Editing a nanobody against an Adlercreutzia DUF1667 protein

The starting design is a 122-residue nanobody that sits with its CDR2, CDR3 and part of its framework against a DUF1667 domain-containing protein from Adlercreutzia. All structures here are computed, so every binding effect is a prediction rather than a measurement.

Target, possibly one domain of the full protein: MTADKTMRTVTCIQCPLGCMVSVGLADDGTVDSVEGAACARGRAFASEEAVRPVRVLTLTIPVQGSLVPLSVKTSKPVPKSCLQQVAGAVNELKVTLPIAAGDVLLANVCETGADIVATRSLG

Starting nanobody: QVQLVESGGGSVQPGESLRLSCQASGRLSDLRSVAWYRQAPGKQRELVARIISSGGELYGDSAWGRFTISRDNTRNTVYLQMTSLNVEDTAVYYCNGITPATASGGEYENYWGRGTQVTVSS

In silico complex, binder last:
């Protein structure tokens, strides 16, 4: 029996209802279950969205007047196809101190829905 | 729910200055940060400046050296002082506010204003 199952929640955009769909993934990454979809289009959309490759991006940003760079990450996984664009946006930032861990530096970076957040305090 | 209201937009000639204002419906101290973004037609929305509750500031490359973000807790308002404006600064400018999510410290809630138009033309 499978006990290790990755569950992902996808909000369906196929109609105004905006169903919250729960997609279960098997260990090999294939779709194992779909629950909460109100229609066939929502079921299909959620299944495809759940398997799209994503990852959390972690970077450092140089800070004027500091020998220690500021470490940052995406607040949630972003599509792997967006990683270069996200890194570009982050590398263009000009930052002054102080910064606290958890501070949001960029909101909705590159329209991914993810934010860029500081992972350490500096200042 | 936080509401953000932008004002101060308008039409100016190159080289002139403008100050944009963003007023929050709640206390500014309840926001982790407030930012200005802009979007020109056909382009993605981009960060102009952000001021963080800790005091740090962030600027996009195009704003660095020309624009200054500041906050006035007494007036519950964040300002963007823009100087040396050029035609490339023409855009809708949006205020963004960030709060912690009530359920988790790892989630944030983003709030956006409706925007104010800045037009730079000769």
């Amino acid at each position: 029996m499978t006990a290790d199952k990755t569950m992902r929640t996808v909000t369906c955009i196929q109609c105004p209802l905006g169903c919250m769909v729960s997609v279960g993934l098997a260990d090999d990454g294939t779709v194992d279950s779909v629950e909460g979809a109100a229609c066939a289009r929502g079921r299909a959309f959620a299944s495809e969205e759940a398997v799209r490759p994503v990852r959390v991006l972690t970077l450092t940003i140089p800070v004027q007047g500091s020998l220690v760079p500021l470490s940052v990450k995406t607040s949630k996984p972003v599509p792997k196809s967006c990683l270069q664009q996200v890194a570009g946006a982050v590398n263009e930032l000009k930052v002054t101190l102080p910064i606290a861990a958890g501070d949001v530096l960029l909101a909705n970076v590159c329209e991914t829905g993810a934010d860029i957040v500081a992972t350490r305090s500096l200042g | 729910q936080v509401q953000l209201v932008e004002s101060g937009g308008g039409s100016v000639q190159p080289g002139e200055s403008l100050r944009l204002s963003c007023q929050a419906s709640g206390r500014l101290s309840d926001l982790r940060s407030v930012a200005w973004y802009r979007q020109a037609p056909g382009k993605q929305r981009e960060l102009v400046a952000r001021i963080i509750s800790s005091g740090g500031e962030l600027y996009g490359d195009s704003a660095w050296g020309r624009f200054t973000i500041s906050r006035d807790n007494t007036r519950n308002t964040v300002y963007l002082q823009m100087t040396s404006l050029n035609v490339e600064d023409t855009a809708v400018y949006y205020c963004n506010g960030i709060t912690p999510a009530t359920a988790s410290g790892g989630e944030y809630e983003n709030y956006w204003g409706r925007g104010t138009q800045v037009t730079v033309s000769s």

Numbering is sequential along each chain, not by an antibody scheme. The nanobody's Glu57 and Tyr59 pair backbone to backbone with the target strand running from Lys94 to Thr96. Other CDR2 residues and CDR3 cover the target loop around Asp103, Val104 and Leu105, and CDR3 also reaches the target's Asp115.

Round 1 changes isoleucine 98 to leucine in CDR3, and the result scores far below the starting design. Ile98 rests against the target's Val104, whereas the leucine variant finds no reliable binding position. The two side chains are the same size, so the position of the branch may matter, but that is an inference. Ile98 stays.

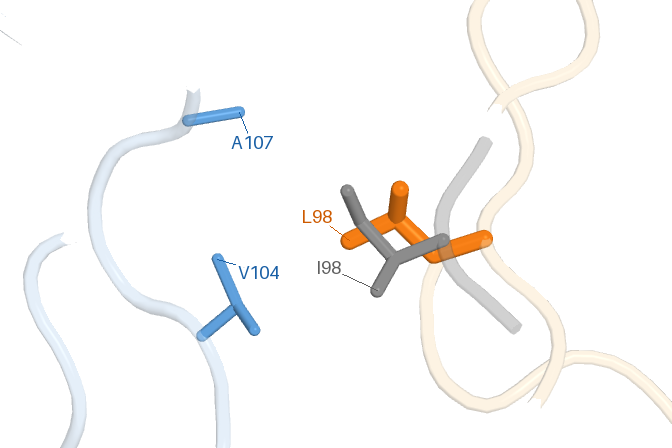
Isoleucine 98 to leucine near the target's Val104 and Ala107, with the old side chain gray, the new one orange and target residues blue. Each close-up shows one of several predicted models, with close polar atoms joined by dashes; the description keeps to bonds found in a majority of the models.

Round 2 takes asparagine 110 to glutamine, also in CDR3, and is predicted to be beneficial. Both amides hydrogen bond to the target's Asp115, and glutamine's extra methylene may let it do so more comfortably. Elsewhere, the nanobody's Gln44 gains contact with the target's Glu111, while its Leu58 and Tyr108 lose contact with the target's Leu93 and Val117, respectively. This becomes the best design so far.

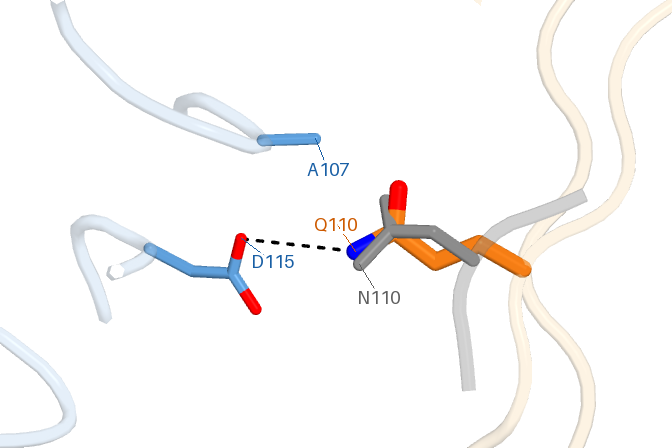
Asparagine 110 to glutamine, with the target's Ala107 and Asp115.

In round 3, tyrosine 59 to glutamine in CDR2 makes the modelled interaction much weaker. Tyr59 bonds through its backbone to the target's Lys94, and with glutamine the complex cannot be placed with confidence. Glutamine has the same backbone groups, so the contacts do not explain this. Perhaps a flexible polar side chain supports the strand less well. The edit is dropped.

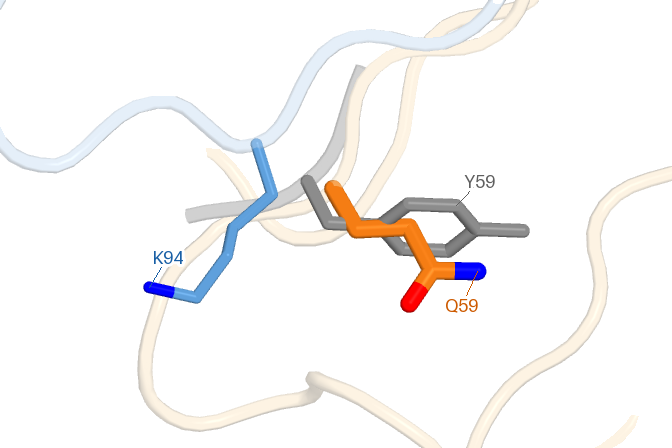
Tyrosine 59 to glutamine, beside the target's Lys94.

Round 4, tyrosine 108 to phenylalanine in CDR3, comes out behind in the prediction. In the best design so far, Tyr108 lies against the target's Val104 and Asp115 and hydrogen bonds to the aspartate. Phenylalanine keeps only the Val104 contact. Since the edit removes just a hydroxyl, that group's bond to the carboxylate is the likely loss, and tyrosine is retained.

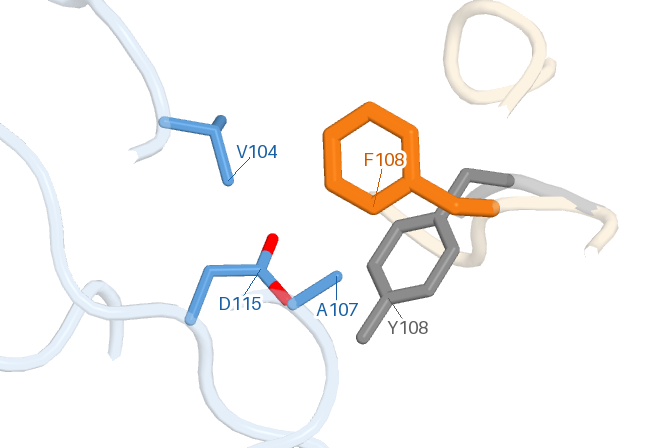
Tyrosine 108 to phenylalanine with the target's Val104, Ala107 and Asp115, the old binder overlaid on the new pose.

Round 5 changes glycine 55 to isoleucine in CDR2 and is predicted to be strongly deleterious. Gly55 only grazes the target's Leu97 and Pro98, and the isoleucine variant has no dependable pose. Glycine can adopt backbone angles that other residues find costly, so it may be shaping this turn despite making so little contact. It stays.

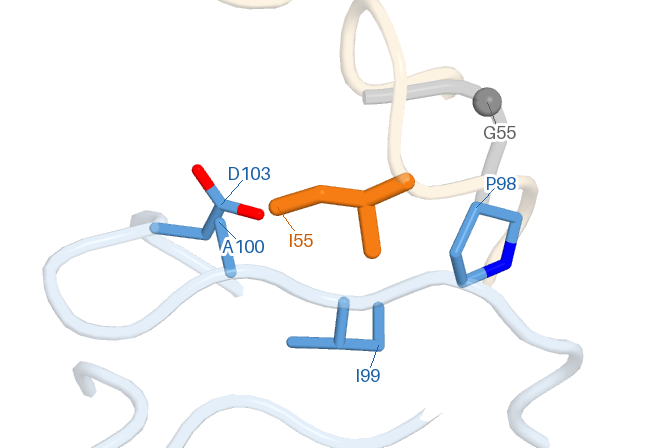
Glycine 55 to isoleucine, overlaid on the earlier design's pose, with the target's Pro98, Ile99, Ala100 and Asp103.

With leucine 58 to isoleucine in round 6, the modelled interaction gets stronger. This CDR2 side chain sits on a hydrophobic patch, where leucine touches the target's Val95 and Leu105. Isoleucine keeps both and adds Leu93. Its branch close to the backbone also favors an extended conformation, which plausibly suits a residue in a paired strand. Ile58 joins Gln110 in the best design so far.

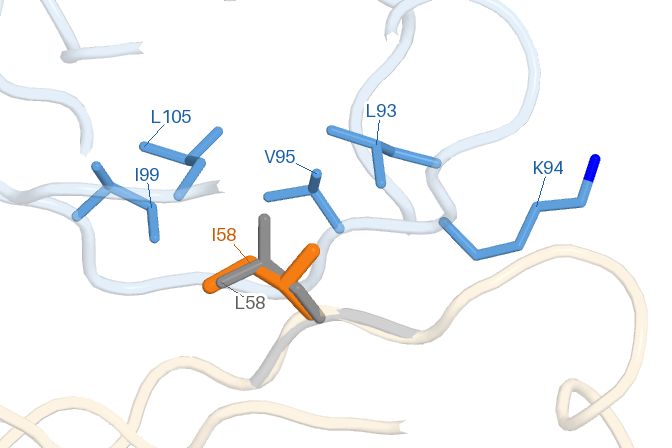
Leucine 58 to isoleucine among the target's Leu93, Lys94, Val95, Ile99 and Leu105.

Round 7 tries glutamine 110 to aspartate, which scores below the best design so far. The hydrogen bond to the target's Asp115 disappears, and the new residue makes no lasting target contact. Aspartate cannot donate that bond and brings a negative charge near another, which probably accounts for the result. A salt bridge between the nanobody's Arg32 and the target's Asp103 also goes, although the nanobody's Ile52 gains contact with the target's Ile99. Gln110 remains.

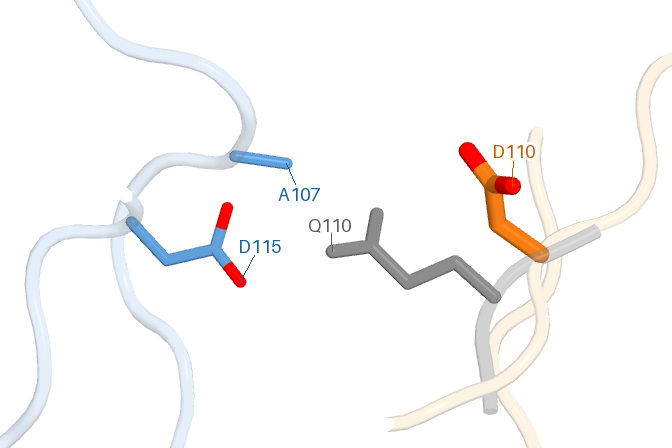
Glutamine 110 to aspartate, with the target's Ala107 and Asp115.

Round 8, glycine 56 to arginine in CDR2, falls far behind in the prediction. Gly56 makes a backbone hydrogen bond with the target's Pro98, while the arginine variant settles into no convincing complex. With the two main chains this close, a long charged side chain may crowd the site or distort the turn. The edit is discarded.

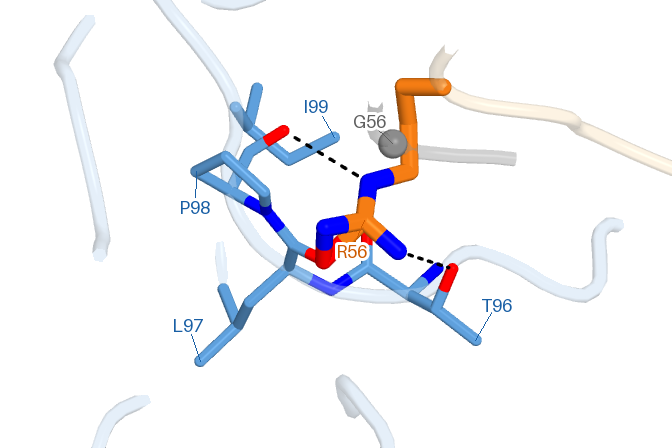
Glycine 56 to arginine, beside the target's Thr96 through Ile99.

In round 9, tyrosine 59 to valine is predicted to be beneficial. The backbone bond with the target's Lys94 persists. The nanobody's Arg32 gains a hydrogen bond to the backbone of the target's Ala101 and its Tyr108 regains the target's Val117, while Glu57 gives up one of its bonds to the target's Thr96. Valine and tyrosine both favor strands more than glutamine does, so strand preference could explain all three results here. Val59 is carried forward.

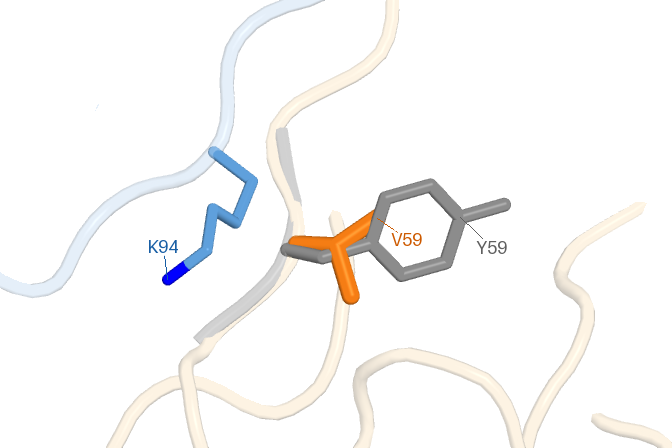
Tyrosine 59 to valine, beside the target's Lys94.

Round 10 changes glutamate 57 to threonine in CDR2 and is predicted to be neutral. Threonine preserves the backbone pairing with the target's Thr96 and adds another hydrogen bond to it. The nanobody's Asp61 also picks up packing and a backbone bond with the target's Glu92. These additions bring no clear gain, suggesting that the main chain does most of the work at position 57. Glu57 stays.

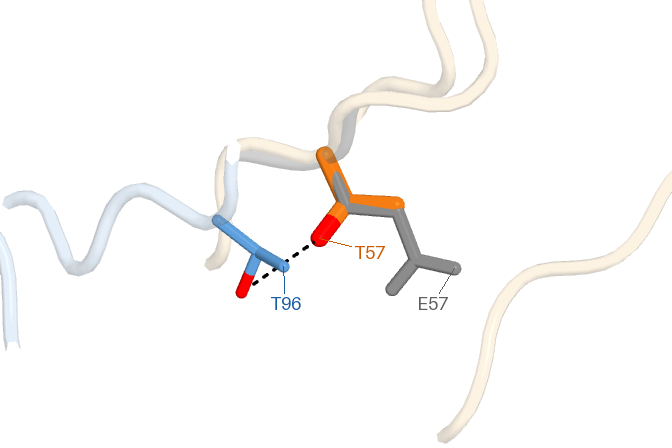
Glutamate 57 to threonine, opposite the target's Thr96.

Round 11, isoleucine 52 to tyrosine in CDR2, comes out ahead in the prediction. Isoleucine touches only the target's Asp103. Tyrosine also lies against Ile99 and hydrogen bonds to the backbone of Val104, so a broad ring with a polar tip seems well matched to this loop. The nanobody's Asp61 gains contact with the target's Glu92, while its Arg32 loses the Ala101 bond and its Tyr37 stops packing against the target's Leu106 and Ala107. Tyr52 enters the best design so far.

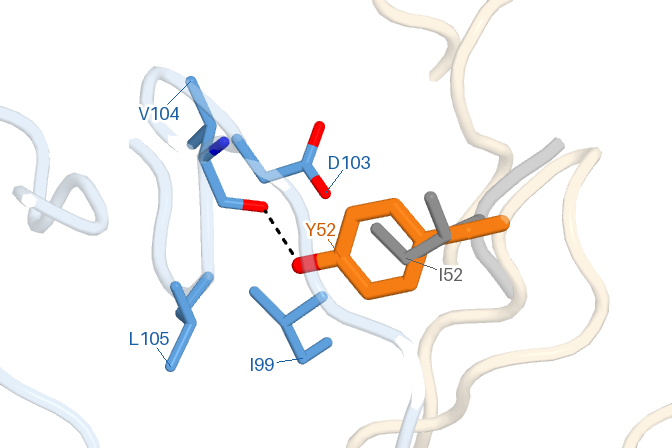
Isoleucine 52 to tyrosine, with the target's Ile99, Asp103, Val104 and Leu105.

Round 12 takes glycine 55 to proline and scores far below the best design so far. The nanobody adopts a different pose, and position 55 moves from brushing the target's Pro98 to brushing its Gly113 and Asp115. Proline restricts the backbone severely, so this result, like the isoleucine one, fits a turn that depends on glycine's freedom. Gly55 is kept.

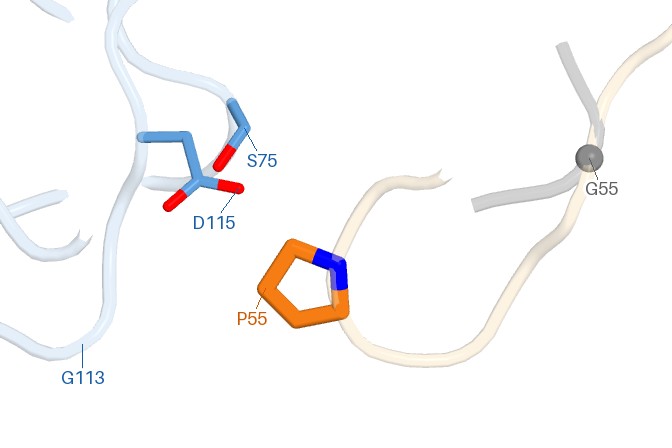
Glycine 55 to proline with the target's Ser75, Gly113 and Asp115, the old binder overlaid on the new pose.

Round 13 makes the edit glutamate 57 to threonine with Tyr52 now present, and the modelled interaction is essentially unchanged. Threonine again keeps the backbone pairing and adds a hydrogen bond to the target's Thr96. The extra bond appears to be worth little in either background, and the edit is not adopted.

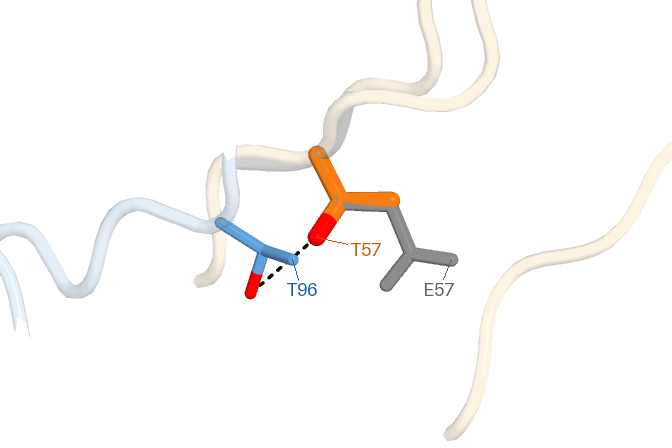
Glutamate 57 to threonine, shown with the target's Thr96.

For round 14, tyrosine 52 to proline is predicted to be highly deleterious. Proline still touches the target's Asp103 but loses the Ile99 contact and the bond to Val104. The nanobody's Ser54 gains contacts from the target's Pro98 to Ala100, but its Arg32, Gln44 and Ile58 lose the target's Asp103, Glu111 and Val95, respectively. Such scattered losses suggest that proline disturbs the seating of CDR2 as well as removing a useful ring. Tyr52 stays.

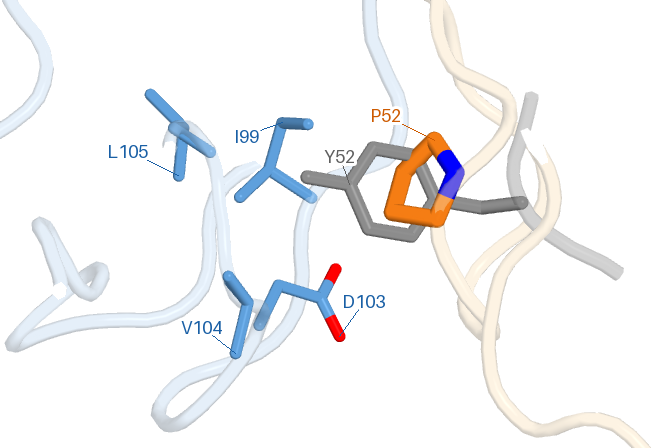
Tyrosine 52 to proline, with the target's Ile99, Asp103, Val104 and Leu105.

Round 15, arginine 50 to methionine in CDR2, scores about level with the best design so far. Arginine hydrogen bonds to the backbone of the target's Val104 and Leu105, whereas methionine packs against the same residues, and the nanobody's Tyr37 regains packing on the target's Ala107. Nonpolar contact apparently makes up for the lost bonds. Arg50 is retained.

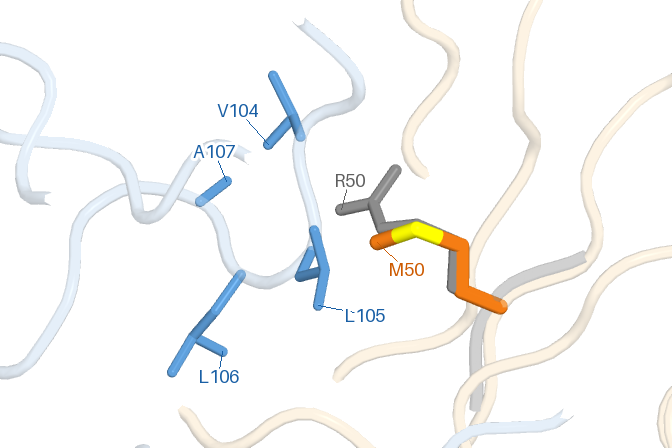
Arginine 50 to methionine, alongside the target's Val104 through Ala107.

The best design overall is the one from round 11, carrying Tyr52, Ile58, Val59 and Gln110. It scores far above the start in predicted binding, and its interface is modelled with confidence.

Final nanobody: QVQLVESGGGSVQPGESLRLSCQASGRLSDLRSVAWYRQAPGKQRELVARIYSSGGEIVGDSAWGRFTISRDNTRNTVYLQMTSLNVEDTAVYYCNGITPATASGGEYEQYWGRGTQVTVSS

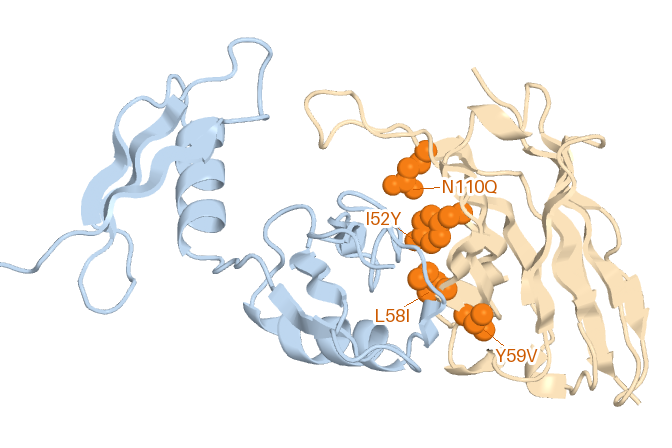
The whole final complex, with the target pale blue, the binder pale orange and the side chains that differ from the start as orange spheres.

For this target, the predictions favor a binder that pairs with the Lys94 to Thr96 strand and covers the hydrophobic surface beside it. On the nanobody, that means backbone bonds from positions 57 and 59, a strand-friendly valine at 59, and isoleucine at 58 against the target's Leu93, Val95 and Leu105. The target's Ile99 to Val104 loop is best served by tyrosine at 52, with isoleucine at 98 also on Val104. Its Asp115 favors hydrogen bond donors, here Tyr108 and Gln110. There is some latitude at 57, which accepts glutamate or threonine, and at 50, which accepts arginine or methionine. The predictions argue against replacing the glycines at 55 and 56, and against proline at 52, glutamine at 59, leucine at 98, phenylalanine at 108 or a negative charge at 110.